Student: What catches my eye on this target is a tryptophan on a strand, with a loop carrying two neighbouring phenylalanines close by. The protein is a PEP-CTERM sorting domain-containing protein from Methylomonas, and the binder is a 63-residue minibinder. Here are the two sequences we start from.
Target: MKKIHALLAVLTLLSTTAQADLTWIDATQHDANQVDYFSFQVDAAGEVNIYTASNAPFNPLLTLWTTTAANPTAADWTKLAFNDDRATANFFETTNSKDSQLVLNLGIGNYLATITGFGNNTLGNTLSSGFSGGGSFSSTFLYSLNIDSSVVSALESANPPAAVPLPATAWMLISGLMGVLGISKRKSR
Starting binder: DELAEEIIAVLKDVVNIFRQNIPSPEEKEYYSEILDEIAEDYPDHFTLQRLVRILRKLLEQEQ

A model of the two together, with the target as the first chain:
């Protein structure tokens, strides 16, 4: 019997008490125009280390967005920071020197991170200005978006924010439809 | 692959344990054998290969 099965029996019991500082989501870029959105919450002012882990030749562009709006549209998300290469090699687990990283202190609030391929650039200071498209793309790229922080929660894949304010009824329809169409099997353990 | 997803969930927790605690010699030996099996059984699995790399480095800690 392989030790892998014994691992599941023993460590599942032990791991129920662990506190997680490092979280991540695995993702895939499928084309040159793709923009991936990730939401997270900062629960107390503190340091946030956010980065990609991928393999060459993927060159991810990481952009961080902030808002003060309660129900933000794309125009309400303002660019806070941007990186297309790691400035330092202080992450021991990535094999790709083109991975992106941001290390900064954030206040309490909700944030978005966006990932695009190199060349698919933001066109302005808000998400409503959009992205240029046309990033370098040779194949499907696997990556993870990682957050290493003691003050972050609720890291999830997100839908693009709405382009314009919608009536309440339209928001309910879009949210329900996106939930039905976009439902993925998340870890439910 | 349900087994792979269960392994991932457990190993994510183990990563955070060993980021905070230096593994014992017994833990280093036990997990090194498990990581070798995972690397052999899942050679093209992006997430599991990443977890193997992370944990191998964490198992090298000494103090």
């Amino acid at each position: 019997m392989k030790k892998i099965h014994a691992l599941l029996a023993v460590l599942t019991l032990l791991s129920t008490t662990a506190q997680a500082d490092l979280t991540w989501i695995d993702a895939t870029q499928h084309d040159a125009n793709q923009v991936d959105y990730f939401s997270f919450q900062v629960d107390a002012a503190g340091e946030v280390n956010i980065y990609t882990a991928s393999n060459a030749p993927f060159n991810p562009l990481l952009t961080l967005w902030t808002t003060t709006a309660a129900n933000p549209t794309a125009a309400d998300w303002t660019k806070l920071a941007f990186n297309d290469d790691r400035a330092t090699a202080n992450f021991f687990e990535t094999t790709n020197s083109k991975d992106s990283q941001l290390v900064l202190n954030l206040g309490i609030g909700n944030y978005l991170a966006t990932i695009t391929g190199f060349g698919n650039n933001t066109l302005g200071n808000t998400l409503s200005s959009g992205f240029s498209g046309g990033g370098s793309f040779s194949s499907t790229f696997l990556y993870s978006l990682n957050i290493d922080s003691s003050v972050v929660s609720a890291l999830e894949s997100a839908n693009p924010p709405a382009a314009v304010p919608l009536p309440a009824t339209a928001w309910m329809l879009i949210s329900g439809l996106m939930g039905v169409l976009g439902i993925s099997k998340r870890k439910s353990r | 692959d349900e087994l792979a997803e269960e392994i991932i969930a457990v190993l994510k927790d183990v990563v955070n344990i060993f980021r905070q605690n230096i593994p014992s010699p017994e833990e280093k030996e036990y997990y090194s054998e498990i990581l070798d099996e995972i690397a052999e059984d899942y050679p093209d699995h992006f997430t599991l290969q990443r977890l193997v790399r992370i944990l191998r480095k964490l198992l090298e800690q000494e103090q």
How does the binder sit around that tryptophan?

Tutor: It is the target's Trp24, and the binder's Lys12 and Leu51 both rest against it. The binder has three helices. Helix 1 runs along the target's N-terminal helix, where binder Val10 meets target Leu7, Leu8 and Leu11, and continues towards the strand that holds Trp24. Helix 2 places binder Glu33 in a salt bridge with target Lys3. Helix 3 lies over the strands and the loop with target Phe91 and Phe92. One caution covers everything we say: these structures, and every verdict on binding drawn from them, are computed, not measured. Each mutation is tried on the current lead, which at first is the starting design.

Student: Let's begin in helix 3 with p.Arg53Gln. What does the binder's Arg53 do?

Tutor: It lies against the target's Thr95, at the edge of the site. With glutamine there, the mutant is less likely to bind, by the model, so the starting design remains the current lead. The model doesn't settle on a clear placement for Gln53, so there are no new contacts to compare. Glutamine is shorter than arginine and has no charge, and either loss may matter.

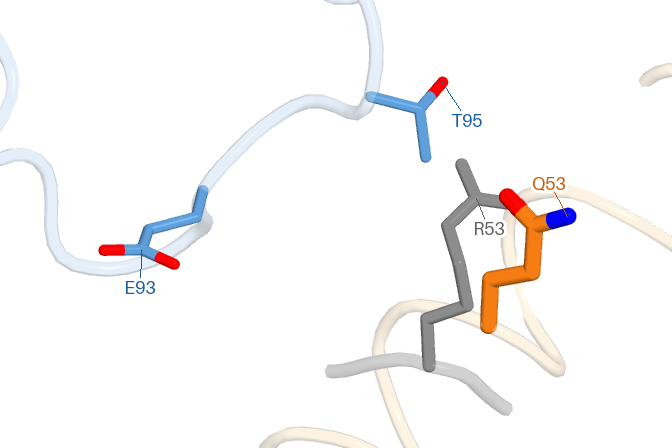
Close-up of p.Arg53Gln, with the old side chain gray, the new one orange and the target's Glu93 and Thr95 blue. Throughout, dashed lines are the polar contacts of just the one model drawn; the discussion ignores those that don't recur across predictions.

Student: Next is p.Arg19Val, in helix 1. What is the arginine touching?

Tutor: Binder Arg19 packs against target Leu22 and forms a salt bridge with target Asp148. The valine mutant is expected to be a much weaker binder, and the lead doesn't change. Val19 has no reliably predicted position. The likely reason is charge: valine has none, so it can't pair with Asp148.

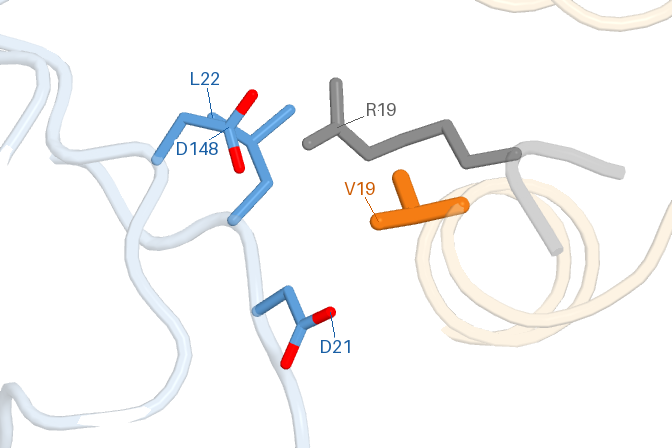
Close-up of p.Arg19Val beside the target's Asp21, Leu22 and Asp148.

Student: One turn earlier in helix 1, consider p.Asn16Asp. The two side chains are nearly the same size. What does Asn16 hold?

Tutor: Its side chain hydrogen-bonds to the backbone of target Asp21 and Leu22, and it also packs against target Ala20. The change to aspartate is predicted to destabilize the complex, so the starting design is still the lead. The model gives no dependable placement for Asp16. Since size barely changes, the new negative charge is the natural suspect, particularly with the target's own Asp21 so near.

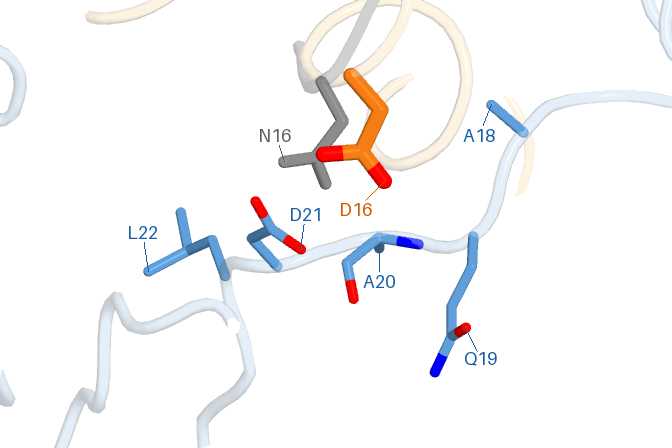
Close-up of p.Asn16Asp near the target's Ala18, Gln19, Ala20, Asp21 and Leu22.

Student: Now a residue that meets the tryptophan: p.Leu51Arg, in helix 3.

Tutor: Binder Leu51 packs on target Trp24, a contact between two hydrophobic side chains. By the model, the arginine mutant is far less likely to bind, and it is not carried forward. Arg51 isn't placed with any confidence. A plausible reading is that a long, charged side chain is a poor replacement for a compact, greasy one at this spot.

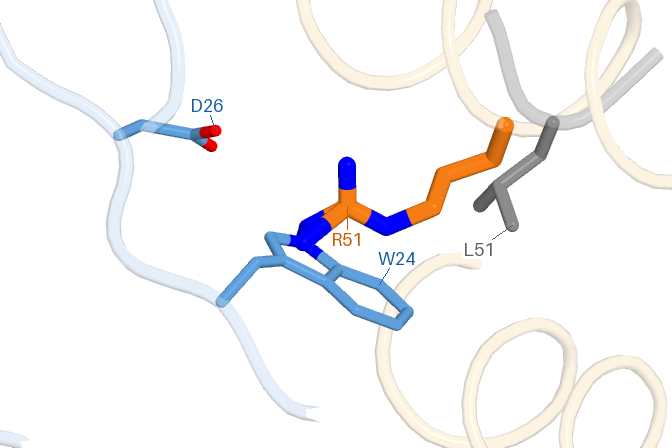
Close-up of p.Leu51Arg with the target's Trp24 and Asp26.

Student: Further along the same helix, what about p.Ile54Met?

Tutor: Binder Ile54 packs on target Phe92. The methionine mutant is expected to be a stronger binder, and it becomes the current lead. Met54 is listed against the same Phe92, so the contacts alone don't explain the gain. Perhaps methionine's longer, more flexible side chain suits the aromatic surface better.

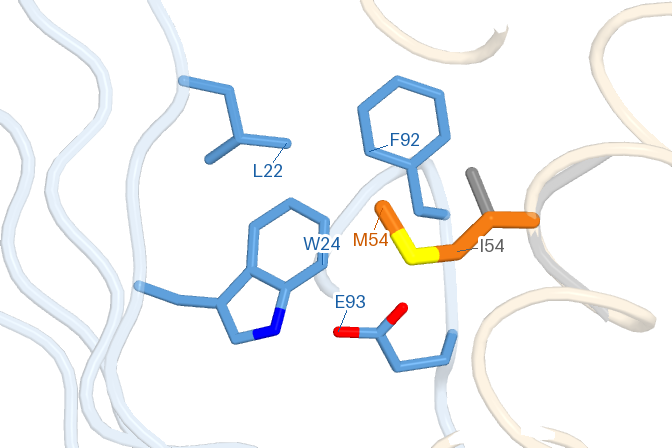
Close-up of p.Ile54Met with the target's Leu22, Trp24, Phe92 and Glu93.

Student: If the neighbourhood is aromatic, p.Met54Trp puts another aromatic ring into it. What happens to the contact with Phe92?

Tutor: That contact is what Met54 brings to the interface, and the tryptophan mutant gives no trustworthy placement to replace it. The mutation is predicted to destabilize the complex severely, so Met54 stays. Tryptophan is much bulkier and more rigid than methionine, and it may simply not fit.

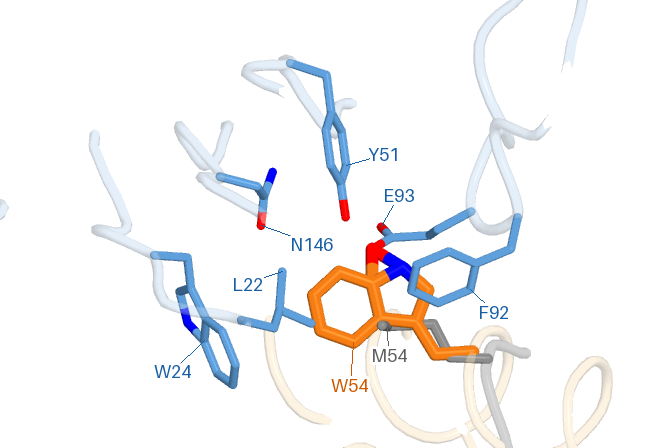
Close-up of p.Met54Trp with the target's Leu22, Trp24, Tyr51, Phe92, Glu93 and Asn146.

Student: And a small acid at the same position, p.Met54Asp?

Tutor: Again the old side chain is Met54, resting on target Phe92. The aspartate mutant is far less likely to bind, by the model, and the lead is unchanged. Yet Asp54 does make contacts: it touches target Phe91 and Phe92 and hydrogen-bonds to the backbone of target Glu93. Elsewhere, binder Val15 gains Phe91 and Leu51 gains Phe92, while Phe46 loses Ser54, Arg50 loses its hydrogen bond to Asn146, and Arg53 loses Thr95. An acid among phenylalanines and beside the acidic Glu93 is probably costly, whatever hydrogen bond it finds.

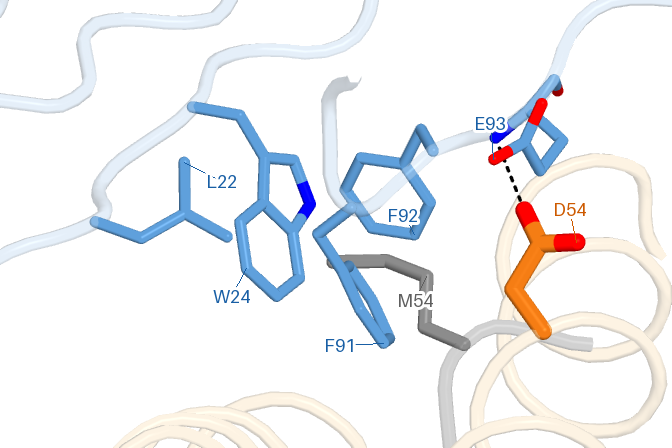
Close-up of p.Met54Asp with the target's Leu22, Trp24, Phe91, Phe92 and Glu93.

Student: Let me move to p.Thr47Ser. That removes only a methyl group. What does Thr47 do?

Tutor: Binder Thr47 hydrogen-bonds to target Asp26 and packs against it. The serine mutant is predicted to stabilize the complex, so the current lead now carries Met54 and Ser47. The hydrogen bond to Asp26 remains, but the packing is no longer listed, and binder Val14 loses its contact with target Leu11. Nothing in those contacts accounts for an improvement. All we can say is that serine keeps the hydroxyl in a smaller side chain.

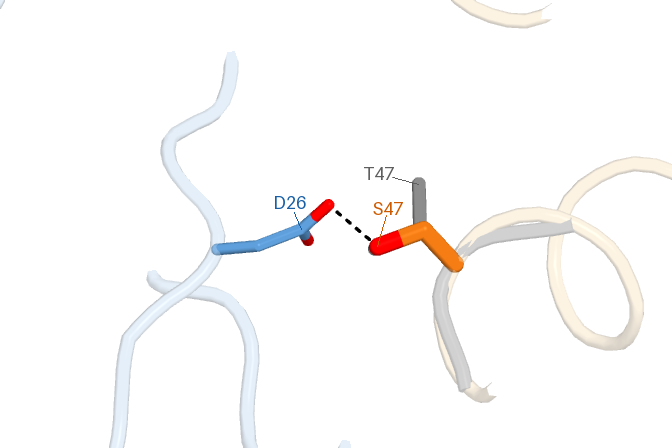
Close-up of p.Thr47Ser at the target's Asp26.

Student: Arg50 is also in helix 3. What does it do in this lead, and what becomes of p.Arg50Tyr?

Tutor: It is a busy residue. Binder Arg50 packs on target Trp24, Ala53 and Glu93, forms a salt bridge with Glu93, and hydrogen-bonds to Ser144 and Asn146. The tyrosine mutant is expected to be a far weaker binder and is set aside. Tyr50 keeps only the packing on Ala53 and the hydrogen bond to Asn146. Binder Val14 regains Leu11 and Tyr31 touches Leu7, which evidently doesn't compensate. The loss of positive charge opposite Glu93 is the likeliest cause.

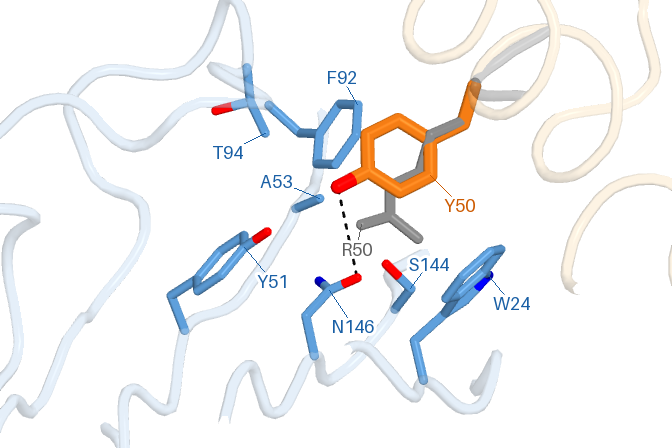
Close-up of p.Arg50Tyr with the target's Trp24, Tyr51, Ala53, Phe92, Thr94, Ser144 and Asn146.

Student: Back to Leu51 on the tryptophan. This time the change is p.Leu51Ala, which stays nonpolar but is much smaller.

Tutor: Leu51 still packs on target Trp24 in the lead. By the model, the alanine mutant is less likely to bind, though the drop is smaller than the one predicted for arginine here. Ala51 has no lasting contact with the target. Alanine is probably too short to cover Trp24, so Leu51 is kept.

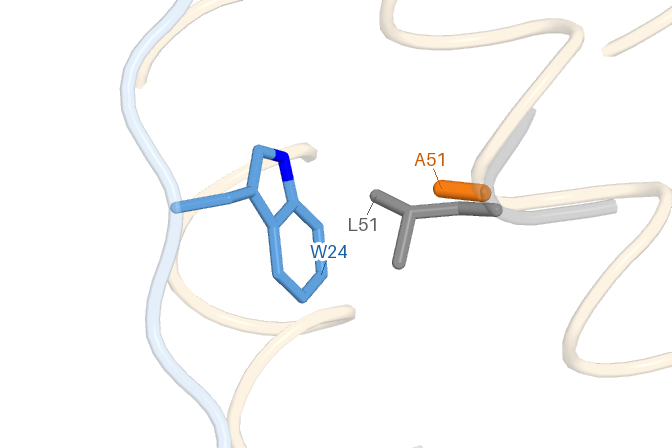
Close-up of p.Leu51Ala at the target's Trp24.

Student: Trp24 has another neighbour, Lys12 in helix 1. What does p.Lys12Tyr do?

Tutor: Binder Lys12 packs on target Trp24 and its side chain hydrogen-bonds to that residue's backbone. The tyrosine mutant is predicted to destabilize the complex strongly, so lysine remains. On paper Tyr12 looks well connected: it packs on target Ala20, Thr23 and Trp24 and hydrogen-bonds to the backbone of Leu22. The contacts therefore don't explain the result. It is a useful reminder that a longer contact list is not the same as a better predicted binder.

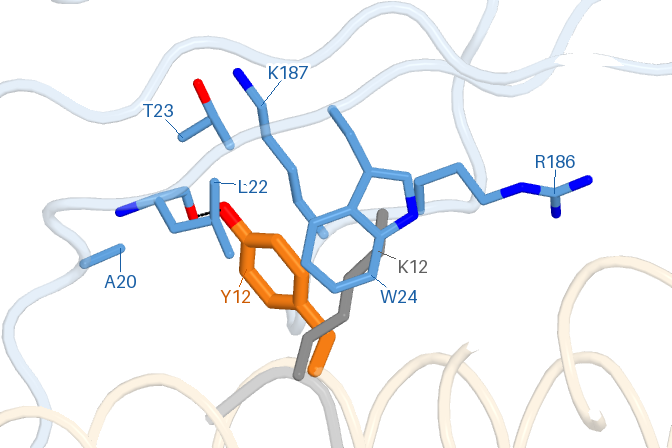
Close-up of p.Lys12Tyr with the target's Ala20, Leu22, Thr23, Trp24, Arg186 and Lys187.

Student: At the start of helix 3 there is Phe46. What does it touch, and how does p.Phe46Leu fare?

Tutor: Binder Phe46 packs on target Ser54, Leu142 and Tyr143. The leucine mutant is expected to be a much weaker binder, and the lead keeps its phenylalanine. Leu46 holds no steady contact with the target. Binder Arg50 drops Ala53 and picks up a salt bridge with Asp26, and Val14 touches Leu11 again. Leucine is smaller and lacks the aromatic ring, which probably leaves this patch poorly covered.

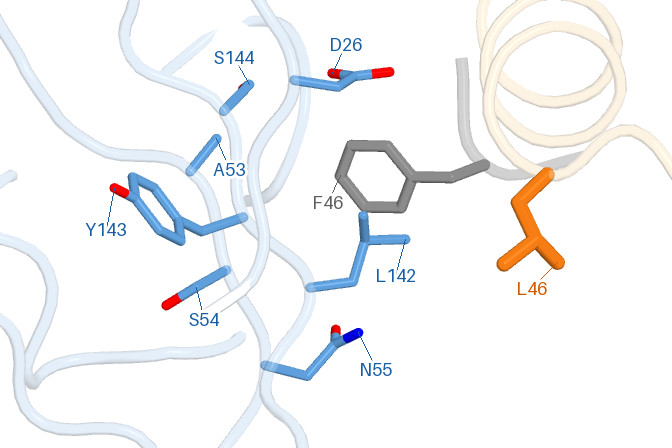
Close-up of p.Phe46Leu with the target's Asp26, Ala53, Ser54, Asn55, Leu142, Tyr143 and Ser144.

Student: Then p.Phe46Tyr keeps the ring and adds a hydroxyl. Is that any different?

Tutor: It starts from the same packing on Ser54, Leu142 and Tyr143. The tyrosine mutant is more likely to bind, by the model, and it becomes the current lead, with Met54, Ser47 and now Tyr46. Tyr46 packs on target Asp26, Leu142 and Tyr143, and hydrogen-bonds to Ser144 and to the backbone of Ala53 and Ser144. Binder Lys57 also gains Phe91, while Gln20 loses a hydrogen bond to the backbone of target Gln19 and Arg50 loses Ala53. The likely benefit is a ring that still packs plus a polar group that can hydrogen-bond.

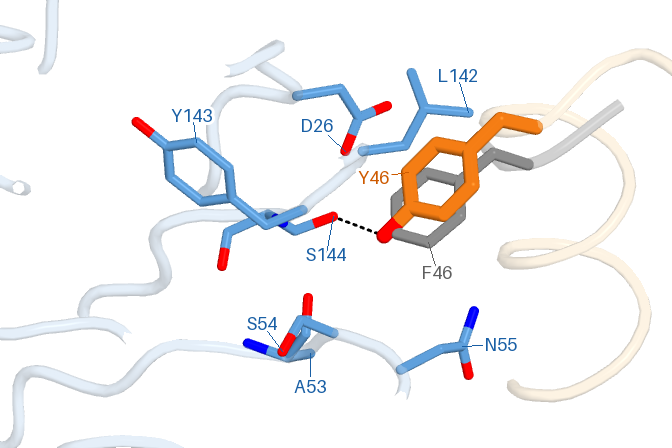
Close-up of p.Phe46Tyr with the target's Asp26, Ala53, Ser54, Asn55, Leu142, Tyr143 and Ser144.

Student: What about a residue outside the helices, with p.Ile22Val?

Tutor: Binder Ile22 sits in a loop and has no steady contact with the target. The valine mutant is predicted to leave the complex about as stable as before, and the lead stays as it is. Val22 makes no steady contact either. Binder Gln20 recovers its hydrogen bond to the Gln19 backbone and Arg53 forms a salt bridge with Glu93, with no visible benefit overall. A small change away from the target would be expected to matter little.

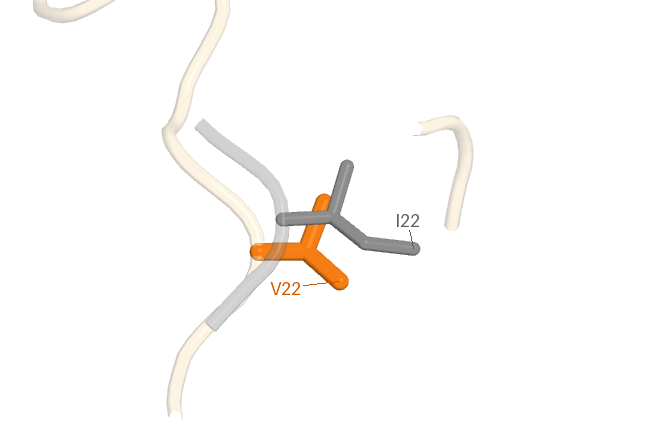
Close-up of p.Ile22Val, where no target residue is close enough to be drawn.

Student: Near the far end of helix 3, p.Leu58Ile swaps one greasy side chain for another of equal size. What is Leu58 against?

Tutor: It packs on both target Phe91 and Phe92. The isoleucine mutant is predicted to destabilize the complex, so Leu58 stays. Ile58 reaches only Phe92, and binder Lys57 loses Phe91 too. Size and polarity hardly change, so the difference in side-chain shape is the probable reason.

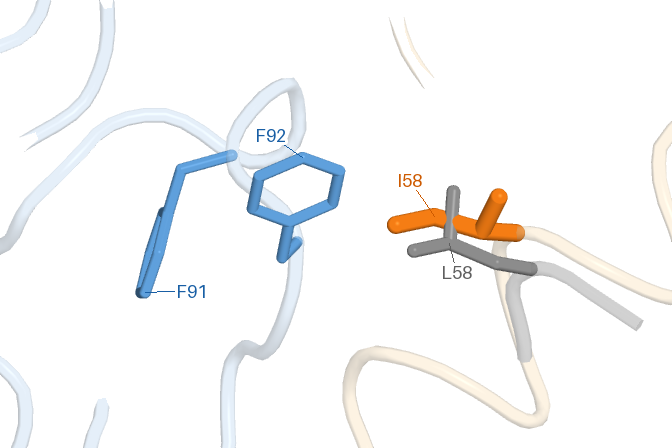
Close-up of p.Leu58Ile at the target's Phe91 and Phe92.

Student: Position 54 began as isoleucine. In the present lead, what does p.Met54Ile do?

Tutor: Here Met54 packs on target Trp24 as well as Phe92. The isoleucine mutant is expected to be a far weaker binder, and Met54 is retained. Ile54 is listed only against Glu93. Binder Lys57 gains a hydrogen bond to the backbone of Phe92 but loses its packing on Phe91. Isoleucine is shorter and stiffer, so it may not reach both aromatic residues. This agrees in direction with the earlier change from isoleucine to methionine, although the surrounding residues have changed since then.

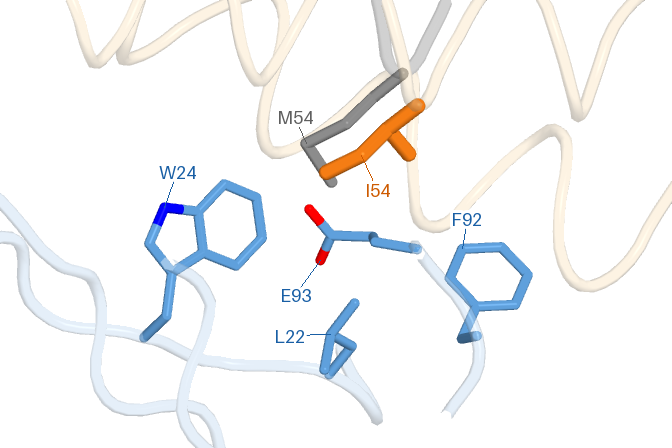
Close-up of p.Met54Ile with the target's Leu22, Trp24, Phe92 and Glu93.

Student: Which design is the overall best, then?

Tutor: The one carrying p.Phe46Tyr + p.Thr47Ser + p.Ile54Met, which is predicted to bind far better than the starting design.
Final binder: DELAEEIIAVLKDVVNIFRQNIPSPEEKEYYSEILDEIAEDYPDHYSLQRLVRMLRKLLEQEQ

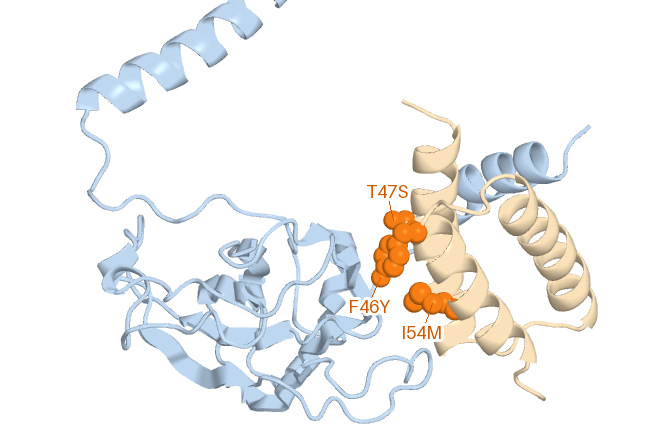
The whole final complex, with the target pale blue, the binder pale orange and the side chains that differ from the start shown as orange spheres.

Student: What does this target want from a binder?

Tutor: Around target Trp24 and Phe92, the predictions favor flexible or compact greasy side chains: methionine at binder position 54 and leucine at 51 and 58. At 54, isoleucine, tryptophan and aspartate all fare worse; at 51, so do alanine and arginine. At 46 they favor an aromatic ring, better still with a hydroxyl, since tyrosine outranks phenylalanine and leucine falls far behind. At 47, a small hydroxyl side chain facing Asp26 does well, with serine ahead of threonine for reasons the contacts don't show.

The polar positions need particular partners. Arginine is favored at 19, facing Asp148, and at 50, facing Glu93; it is also preferred to glutamine at 53. Asparagine at 16 suits the backbone of Asp21 and Leu22, where an acid does not. Lysine at 12 is preferred to tyrosine, though the reason is unclear. The loop at 22 tolerates a small change. Other contacts, such as Val10 on the N-terminal helix and Glu33 with Lys3, are never varied, so their importance remains open. What the predictions advise against is putting charge into the greasy patch, removing it where it is paired, and trusting a contact count on its own.